Scientist: How does an antibody grip a surface where acidic side chains sit among small residues, exposed backbone and a few positive charges? Polar groups give up water when they are buried, so they need suitable partners in return.

Colleague: That is the problem at this site on our target, a DUF2190 family protein from unclassified Ignavibacteriota. The structures and every gain or loss in binding are computed, with no measurement to confirm them.

Scientist: The target sequence is: MPINNQTYNPLMTLTVVAGEALPANRFVDYSGNLCSAAKAALGATEIAWNNGDTASIITLGIAIVETADDFYKGDVVCTGANGKAANQSGSDPVVGRALDDASSGNYLRVLLTH

The starting antibody Fv is: VH: QVQLQESGPGLVAPSQSLSITCTVSGFSLTRSNVNWVRQPPGKGLEWLGMIGMDGGTVYNSALKSRLSISKDNSKSQVFLKMNSLHTDDTARYYCARIDKGLMLYWGQGTTLTVSS VL: DIVLTQSPASLSASVGETVTITCRASGNINKELAWYQQKQGKSPQLLVYYAYLLADGVPSRFSGSGSGTQYSLKINSLQPEDFGSYYCQHDHNNRWTFGGGTKLEIK

Computed backbone of the complex, before any changes:
Amino acid sequence: MPINNQTYNPLMTLTVVAGEALPANRFVDYSGNLCSAAKAALGATEIAWNNGDTASIITLGIAIVETADDFYKGDVVCTGANGKAANQSGSDPVVGRALDDASSGNYLRVLLTH
Amino acid sequence: QVQLQESGPGLVAPSQSLSITCTVSGFSLTRSNVNWVRQPPGKGLEWLGMIGMDGGTVYNSALKSRLSISKDNSKSQVFLKMNSLHTDDTARYYCARIDKGLMLYWGQGTTLTVSS
Amino acid sequence: DIVLTQSPASLSASVGETVTITCRASGNINKELAWYQQKQGKSPQLLVYYAYLLADGVPSRFSGSGSGTQYSLKINSLQPEDFGSYYCQHDHNNRWTFGGGTKLEIK
Repeated sequence: MPINNQTYNPLMTLTVVAGEALPANRFVDYSGNLCSAAKAALGATEIAWNNGDTASIITLGIAIVETADDFYKGDVVCTGANGKAANQSGSDPVVGRALDDASSGNYLRVLLTH
Repeated sequence: QVQLQESGPGLVAPSQSLSITCTVSGFSLTRSNVNWVRQPPGKGLEWLGMIGMDGGTVYNSALKSRLSISKDNSKSQVFLKMNSLHTDDTARYYCARIDKGLMLYWGQGTTLTVSS
Repeated sequence: DIVLTQSPASLSASVGETVTITCRASGNINKELAWYQQKQGKSPQLLVYYAYLLADGVPSRFSGSGSGTQYSLKINSLQPEDFGSYYCQHDHNNRWTFGGGTKLEIK
């Protein structure tokens, strides 16, 4: 679902069986669980999913993700606590790049990179 | 290595002001948020406030009128100031780095005693 | 603001026992709950985040669970180093709150 009719568009989604309830706008790992901090993500949810659902995960394009850190446009995006977007520490796996300035506790458009 | 170290006056009289410094190393205050937390003797943890990477602050509502958090990025220091001290402010004061939304790194804390 | 209520306030147990500590939130916090351990005279250390995910280096005998407003920390086969205080914590909109704590003492 686009927000404010912007040029944002998920280019590809894949399905995964949700291993737990998944909140909207969070990173999900390759096993269908909420992504742990500083780990590789399959992609992000657009809506909430129940445990056992066949969840649709945005894997390519632009996803909206809740923030655990402050971001400036162009910042590297990695995974943080609770499947939220975080700044990179050390060699944390990169998930994408920030398309907006956003404070922590808000939402960020992430250009996903794999 | 990430380290945080609190330093303060130790003993302060009632009605005076507190100033505690958190000196950090191993990370930049321009890229990390910092919490202040206190713990009265024998009691639980109480969040005081947060300072963000951009210098914005959020305070515990009950203490907001007496509390000021600031920082100097070039000196790697965060400052906690509290006015109008009373004996209930006796506690161990901690700073903690927020990394990825988690308080992973804490200072050892510094004890403040408010007593005549 | 969310209020976290921990129980019990204190608990005595022997090495090798299994204990469970609970934390109740005043509203739905969607598993956004962390657990901290604080040994006497030391700083708190993160054990669990997102209700069930172990922080790095935390032994597998610790486990967290819960959803909605009800959360638990379970410690299997207690070790001598596990005695101390435990706190649950939630944060929202850069505001942080702790539960009142649970003191775990050797029996």

Numbering runs sequentially along each chain, without a standard antibody scheme. What happens in the first round, with VH Arg31 to Asn in CDR-H1?

Colleague: Predicted affinity decreases sharply. VH Arg31 forms a salt bridge with target Asp75, which the shorter, neutral Asn cannot reproduce. That is the likely cause, although the variant has no reliable placement on the target.

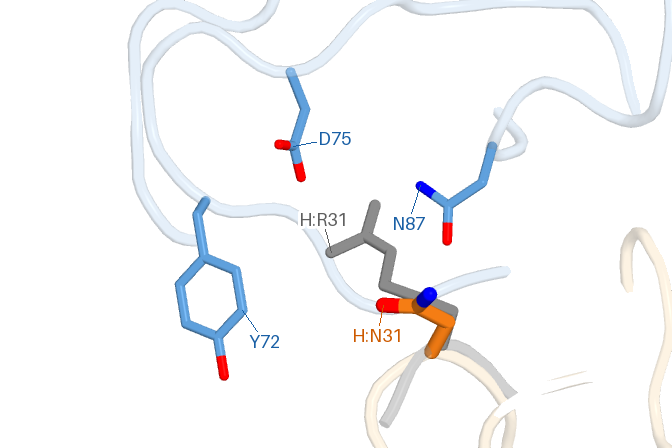
VH Arg31 to Asn is overlaid on the earlier pose near target Tyr72, Asp75 and Asn87, with the old side chain gray, the new one orange and target residues blue. Throughout, dashed lines are the polar contacts of just the one model drawn; the discussion ignores those that don't recur across predictions.

Scientist: What about VL Tyr49 to Lys, in the framework?

Colleague: It is predicted to impair binding severely relative to the start. The tyrosine rests against target Ala81. Where Lys would sit is uncertain, but a flexible, charged chain is probably a poor substitute for a ring covering a small nonpolar residue.

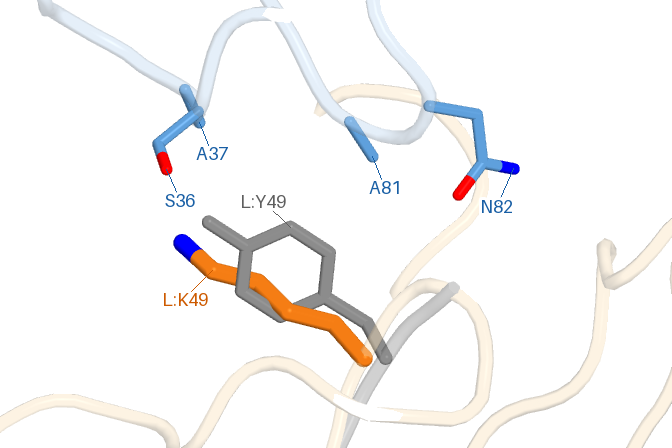
VL Tyr49 to Lys is overlaid on the earlier pose beside target Ser36, Ala37, Ala81 and Asn82.

Scientist: And VL Asn94 to Asp, in CDR-L3?

Colleague: This is expected to reduce affinity greatly. VL Asn94 hydrogen bonds to target Ser104. Asp has nearly the same shape, but its side chain is charged and cannot donate a hydrogen bond. Either difference could matter, and the modelled complex is too uncertain to separate them.

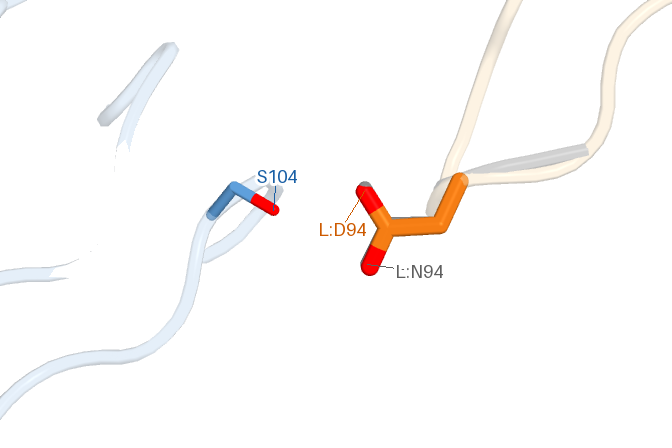
VL Asn94 to Asp is superimposed on the earlier pose next to target Ser104.

Scientist: How does VL Tyr52 to Phe fare, in CDR-L2?

Colleague: It is predicted to destabilize the complex strongly, leaving no dependable binding arrangement. The tyrosine hydrogen bonds to target Glu20. Since Phe lacks only the hydroxyl, that bond to the carboxylate appears important.

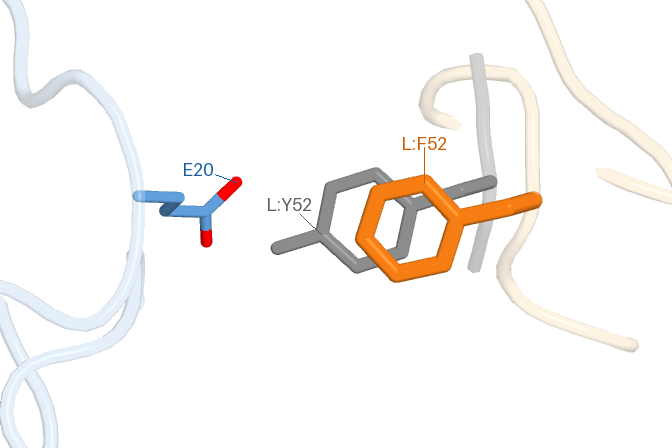
VL Tyr52 to Phe is shown with target Glu20.

Scientist: What does VL Asn93 to Tyr do in CDR-L3?

Colleague: Predicted affinity is essentially unchanged, so the start remains the best design so far. Both residues only graze target Gly105, and the larger ring finds nothing more to hold.

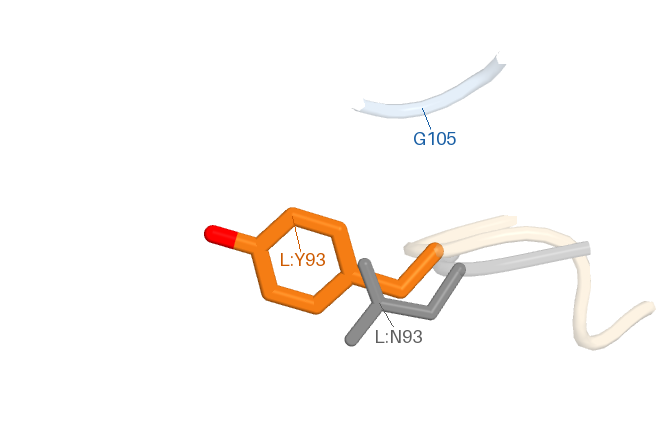
VL Asn93 to Tyr is shown beside target Gly105.

Scientist: Suppose a round combines VH Asp54 to Tyr, VH Lys100 to Arg and VL Tyr49 to Leu?

Colleague: Together they are expected to reduce affinity substantially. VH Asp54, in CDR-H2, lies near target Asp70, so replacing it might relieve repulsion. But VH Lys100, in CDR-H3, forms a salt bridge with target Asp92, lies against Ala86 and hydrogen bonds to the Asn87 backbone, while its main chain bonds to that of Ala81. The VL ring on target Ala81 goes too. Without a trustworthy structure, I cannot assign the loss to any one mutation.

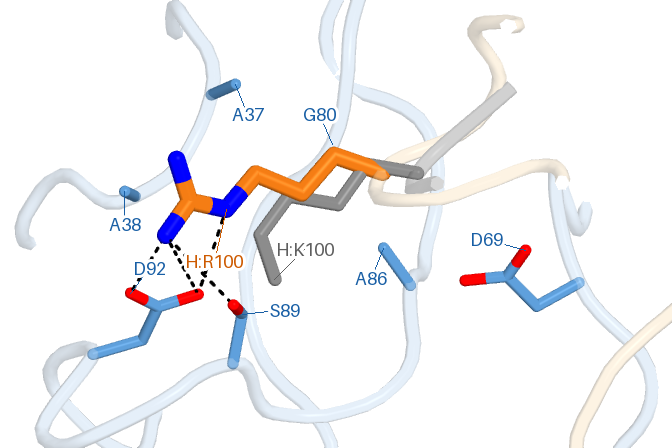
VH Lys100 to Arg is shown among target Ala37, Ala38, Asp69, Gly80, Ala86, Ser89 and Asp92.

Scientist: What follows from VL Tyr50 to Ile, in CDR-L2?

Colleague: A large decrease in predicted affinity. The ring lies against target Leu34 and Asn82. The new contacts are unresolved, but the shorter, branched Ile presumably cannot cover the same surface.

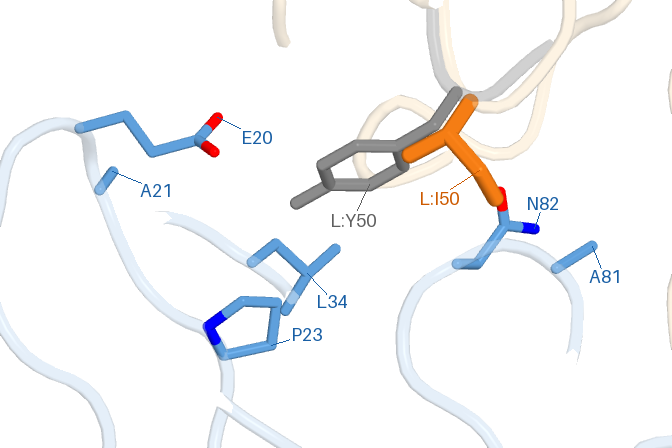
VL Tyr50 to Ile is laid onto the earlier pose near target residues including Pro23, Leu34 and Asn82.

Scientist: How about VH Arg31 to Thr, VL Glu32 to Arg and VL Tyr49 to Ile together?

Colleague: That set is predicted to impair binding badly, and no clear docking emerges. VL Glu32, in CDR-L1, forms salt bridges with target Arg26 and Lys84 and touches Asn82. Arg would bring a positive charge toward those basic residues. The bridge to target Asp75 and the ring on Ala81 also go, so charge reversal is only one possible cause.

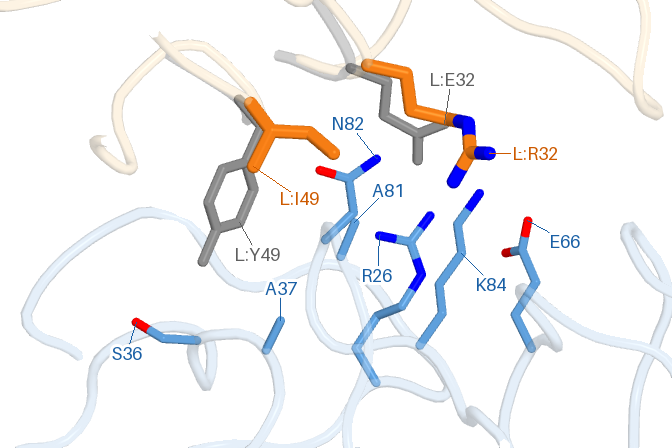
VL Glu32 to Arg and VL Tyr49 to Ile are overlaid on the earlier pose near target residues including Arg26, Ala81, Asn82 and Lys84.

Scientist: What is the effect of VH Leu102 to Pro, in CDR-H3?

Colleague: Predicted affinity drops steeply. The leucine contacts target Ala81. Pro reaches less far, restricts the backbone and removes its amide hydrogen, so it may disturb packing or loop shape. Its own position is not reliably modelled.

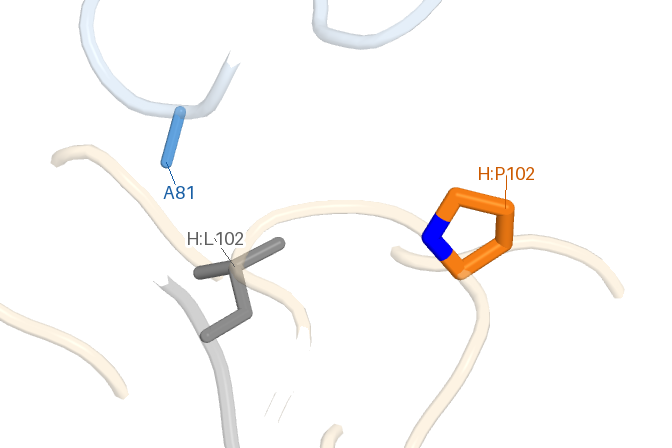
VH Leu102 to Pro is superimposed on the earlier pose beside target Ala81.

Scientist: And VH Leu102 to Ile?

Colleague: This too is predicted to destabilize the complex greatly, with no convincing bound structure. Ile keeps the size and hydrophobicity but branches closer to the backbone. Taken with Pro, it suggests that the fit against target Ala81 depends on leucine's particular shape.

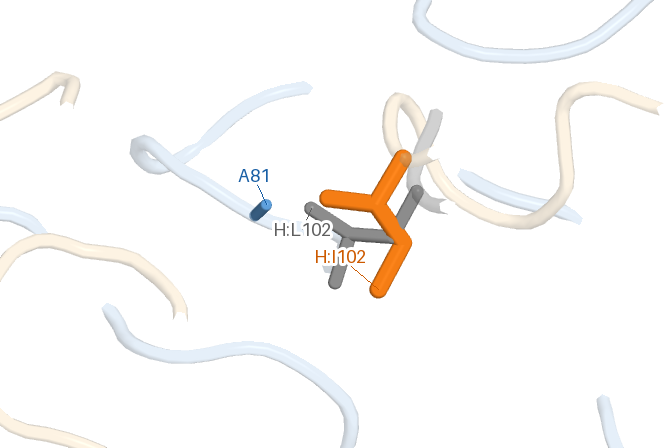
VH Leu102 to Ile is shown with target Ala81.

Scientist: In the same loop, what comes of VH Lys100 to Ser?

Colleague: It is expected to reduce affinity markedly, so the starting design stays. The variant's placement is doubtful, but Ser is probably too short to cover target Ala86 or reach Asp92 as Lys does.

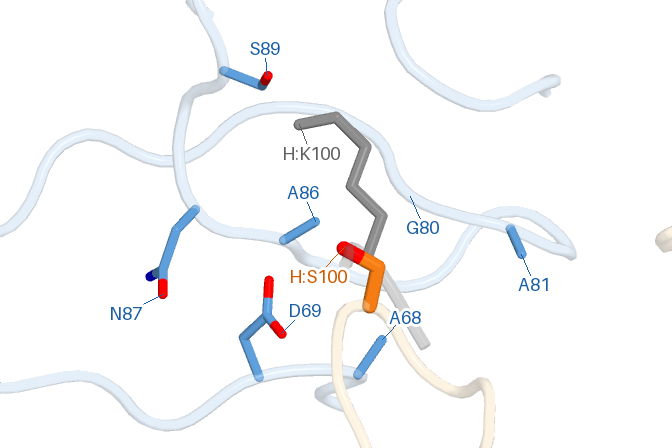
VH Lys100 to Ser is shown among target residues including Gly80, Ala81, Ala86, Asn87 and Ser89.

Scientist: What about VH Asn33 to Arg, in CDR-H1?

Colleague: Predicted affinity increases, and this becomes the best design so far. Asn only brushes target Asp70 and Ser104. Arg packs against both, forms a salt bridge with target Asp69, and hydrogen bonds to Ser104 and the Ala68 backbone. Its long reach and positive guanidinium group seem well suited to this acidic loop.

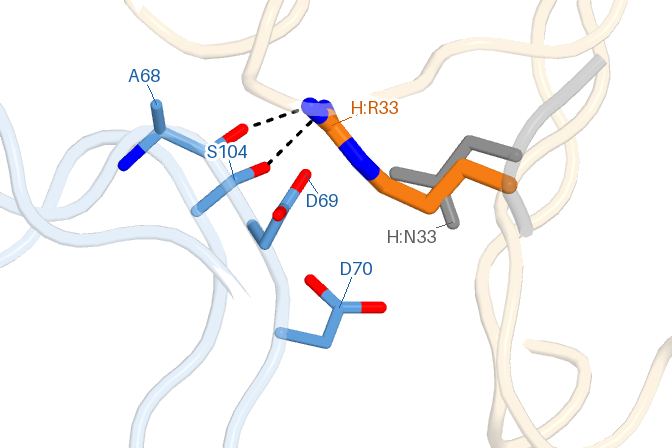
VH Asn33 to Arg is shown with target Ala68, Asp69, Asp70 and Ser104.

Scientist: With VH Arg33 carried forward, how does VH Lys100 to His fare?

Colleague: It is predicted to improve binding and is kept. In this background, Lys also touches target Ala38 and Gly80 and hydrogen bonds with Asp69 and Ser89. His retains the main-chain bond to target Ala81, nestles against Ala37, Gly80, Ala86 and Ser89, and replaces the Asp92 salt bridge with a hydrogen bond. The bonds to target Asp69, Asn87 and Ser89 disappear.

Meanwhile, VH Asp99 loses a hydrogen bond to target Ser89 but also escapes a close approach to the like-charged Asp69. That relief, or the ring's fit, may explain the gain. Compared with Ser, which comes in a different background, His suggests that bulk and a polar link to target Asp92 matter more than a full charge.

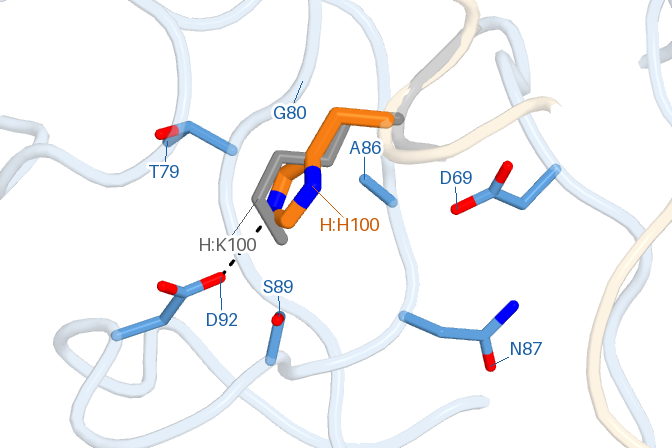
VH Lys100 to His is shown among target Asp69, Thr79, Gly80, Ala86, Asn87, Ser89 and Asp92.

Scientist: What does VH Met53 to Phe do in CDR-H2?

Colleague: Predicted affinity holds about level, so Met stays. Both residues have a backbone hydrogen bond with target Asp70 and lie against Asp70 and Tyr72. Phe also meets target Asp69 and Asn87, and VH Arg31 gains contact with target Tyr72, while VH His100 loses its packing with target Ser89. The extra contact brings no evident net benefit.

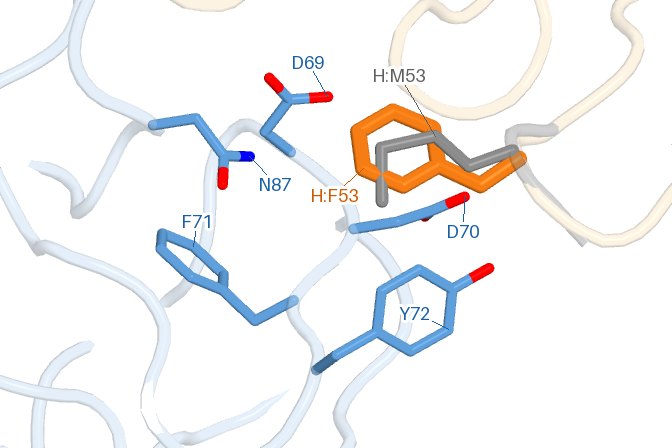
VH Met53 to Phe is shown with target Asp69, Asp70, Phe71, Tyr72 and Asn87.

Scientist: And a round with VL Ala55 to Glu in CDR-L2, plus VL Asp91 to Glu and VL Trp96 to Tyr in CDR-L3?

Colleague: The combination is expected to enhance affinity, and all three mutations carry forward. None of the old residues contacts the target consistently, and afterward only VL Glu91 makes a glancing contact, with target Lys84. A longer acidic chain might help there, but the contacts do not really explain the gain, and no single mutation can take the credit.

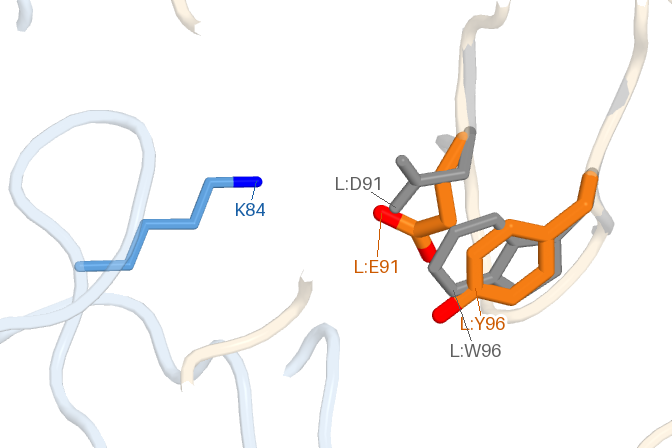
VL Asp91 to Glu and VL Trp96 to Tyr are shown with target Lys84.

Scientist: What happens with VH Val34 to Ile, in CDR-H1?

Colleague: Binding is predicted to stay much the same, and Val is retained. Neither residue makes lasting contact with the target, which fits the lack of effect.

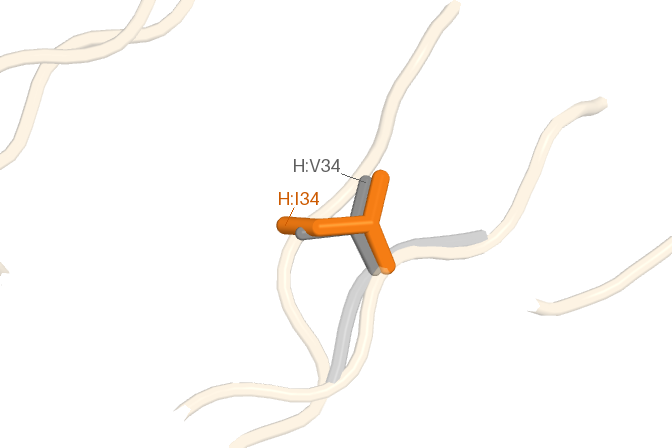
VH Val34 to Ile is shown with no target residue near enough to draw.

Scientist: Which design is best overall?

Colleague: The one combining VH Asn33 to Arg and Lys100 to His with VL Ala55 to Glu, Asp91 to Glu and Trp96 to Tyr. It is predicted to bind far better than the start, and its interface is modelled with confidence.

Its sequence is: VH: QVQLQESGPGLVAPSQSLSITCTVSGFSLTRSRVNWVRQPPGKGLEWLGMIGMDGGTVYNSALKSRLSISKDNSKSQVFLKMNSLHTDDTARYYCARIDHGLMLYWGQGTTLTVSS VL: DIVLTQSPASLSASVGETVTITCRASGNINKELAWYQQKQGKSPQLLVYYAYLLEDGVPSRFSGSGSGTQYSLKINSLQPEDFGSYYCQHEHNNRYTFGGGTKLEIK

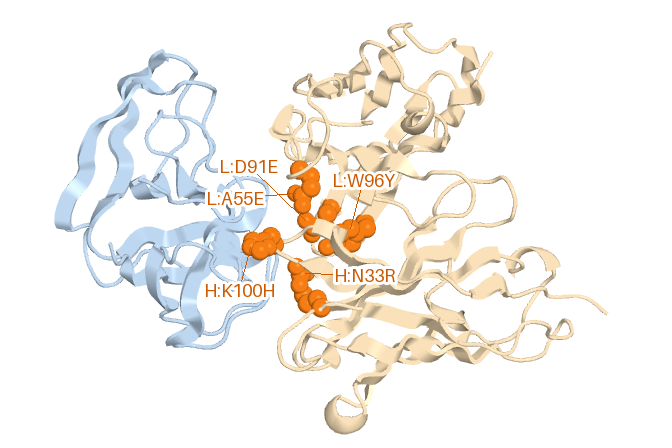
The whole final complex is shown with the target pale blue, the binder pale orange and side chains that differ from the start as orange spheres.

Scientist: So what does this target want from a binder?

Colleague: The predictions favor matched charges: VH Arg31 against target Asp75, and VH Arg33 reaching the loop around target Asp69. VL Lys31 pairs with target Glu20, and VL Glu32 with target Arg26 and Lys84, though no round isolates either position. At VH position 100 they favor His, which fits among small target residues while hydrogen bonding to Asp92.

They also favor VH Leu102 and the VL Tyr49 ring on target Ala81, the VL Tyr50 ring on target Leu34 and Asn82, the VL Tyr52 hydroxyl for target Glu20, and the VL Asn94 amide for target Ser104. VL Glu55, Glu91 and Tyr96 are supported only as a set.

They argue against removing the bridge to target Asp75, shrinking VH position 100 to Ser, or replacing the packing tyrosines with nonaromatic residues. Even close substitutes are best avoided where they remove a bonding hydroxyl, turn a bonding amide into an acid, or shift the branch of a well-fitted leucine.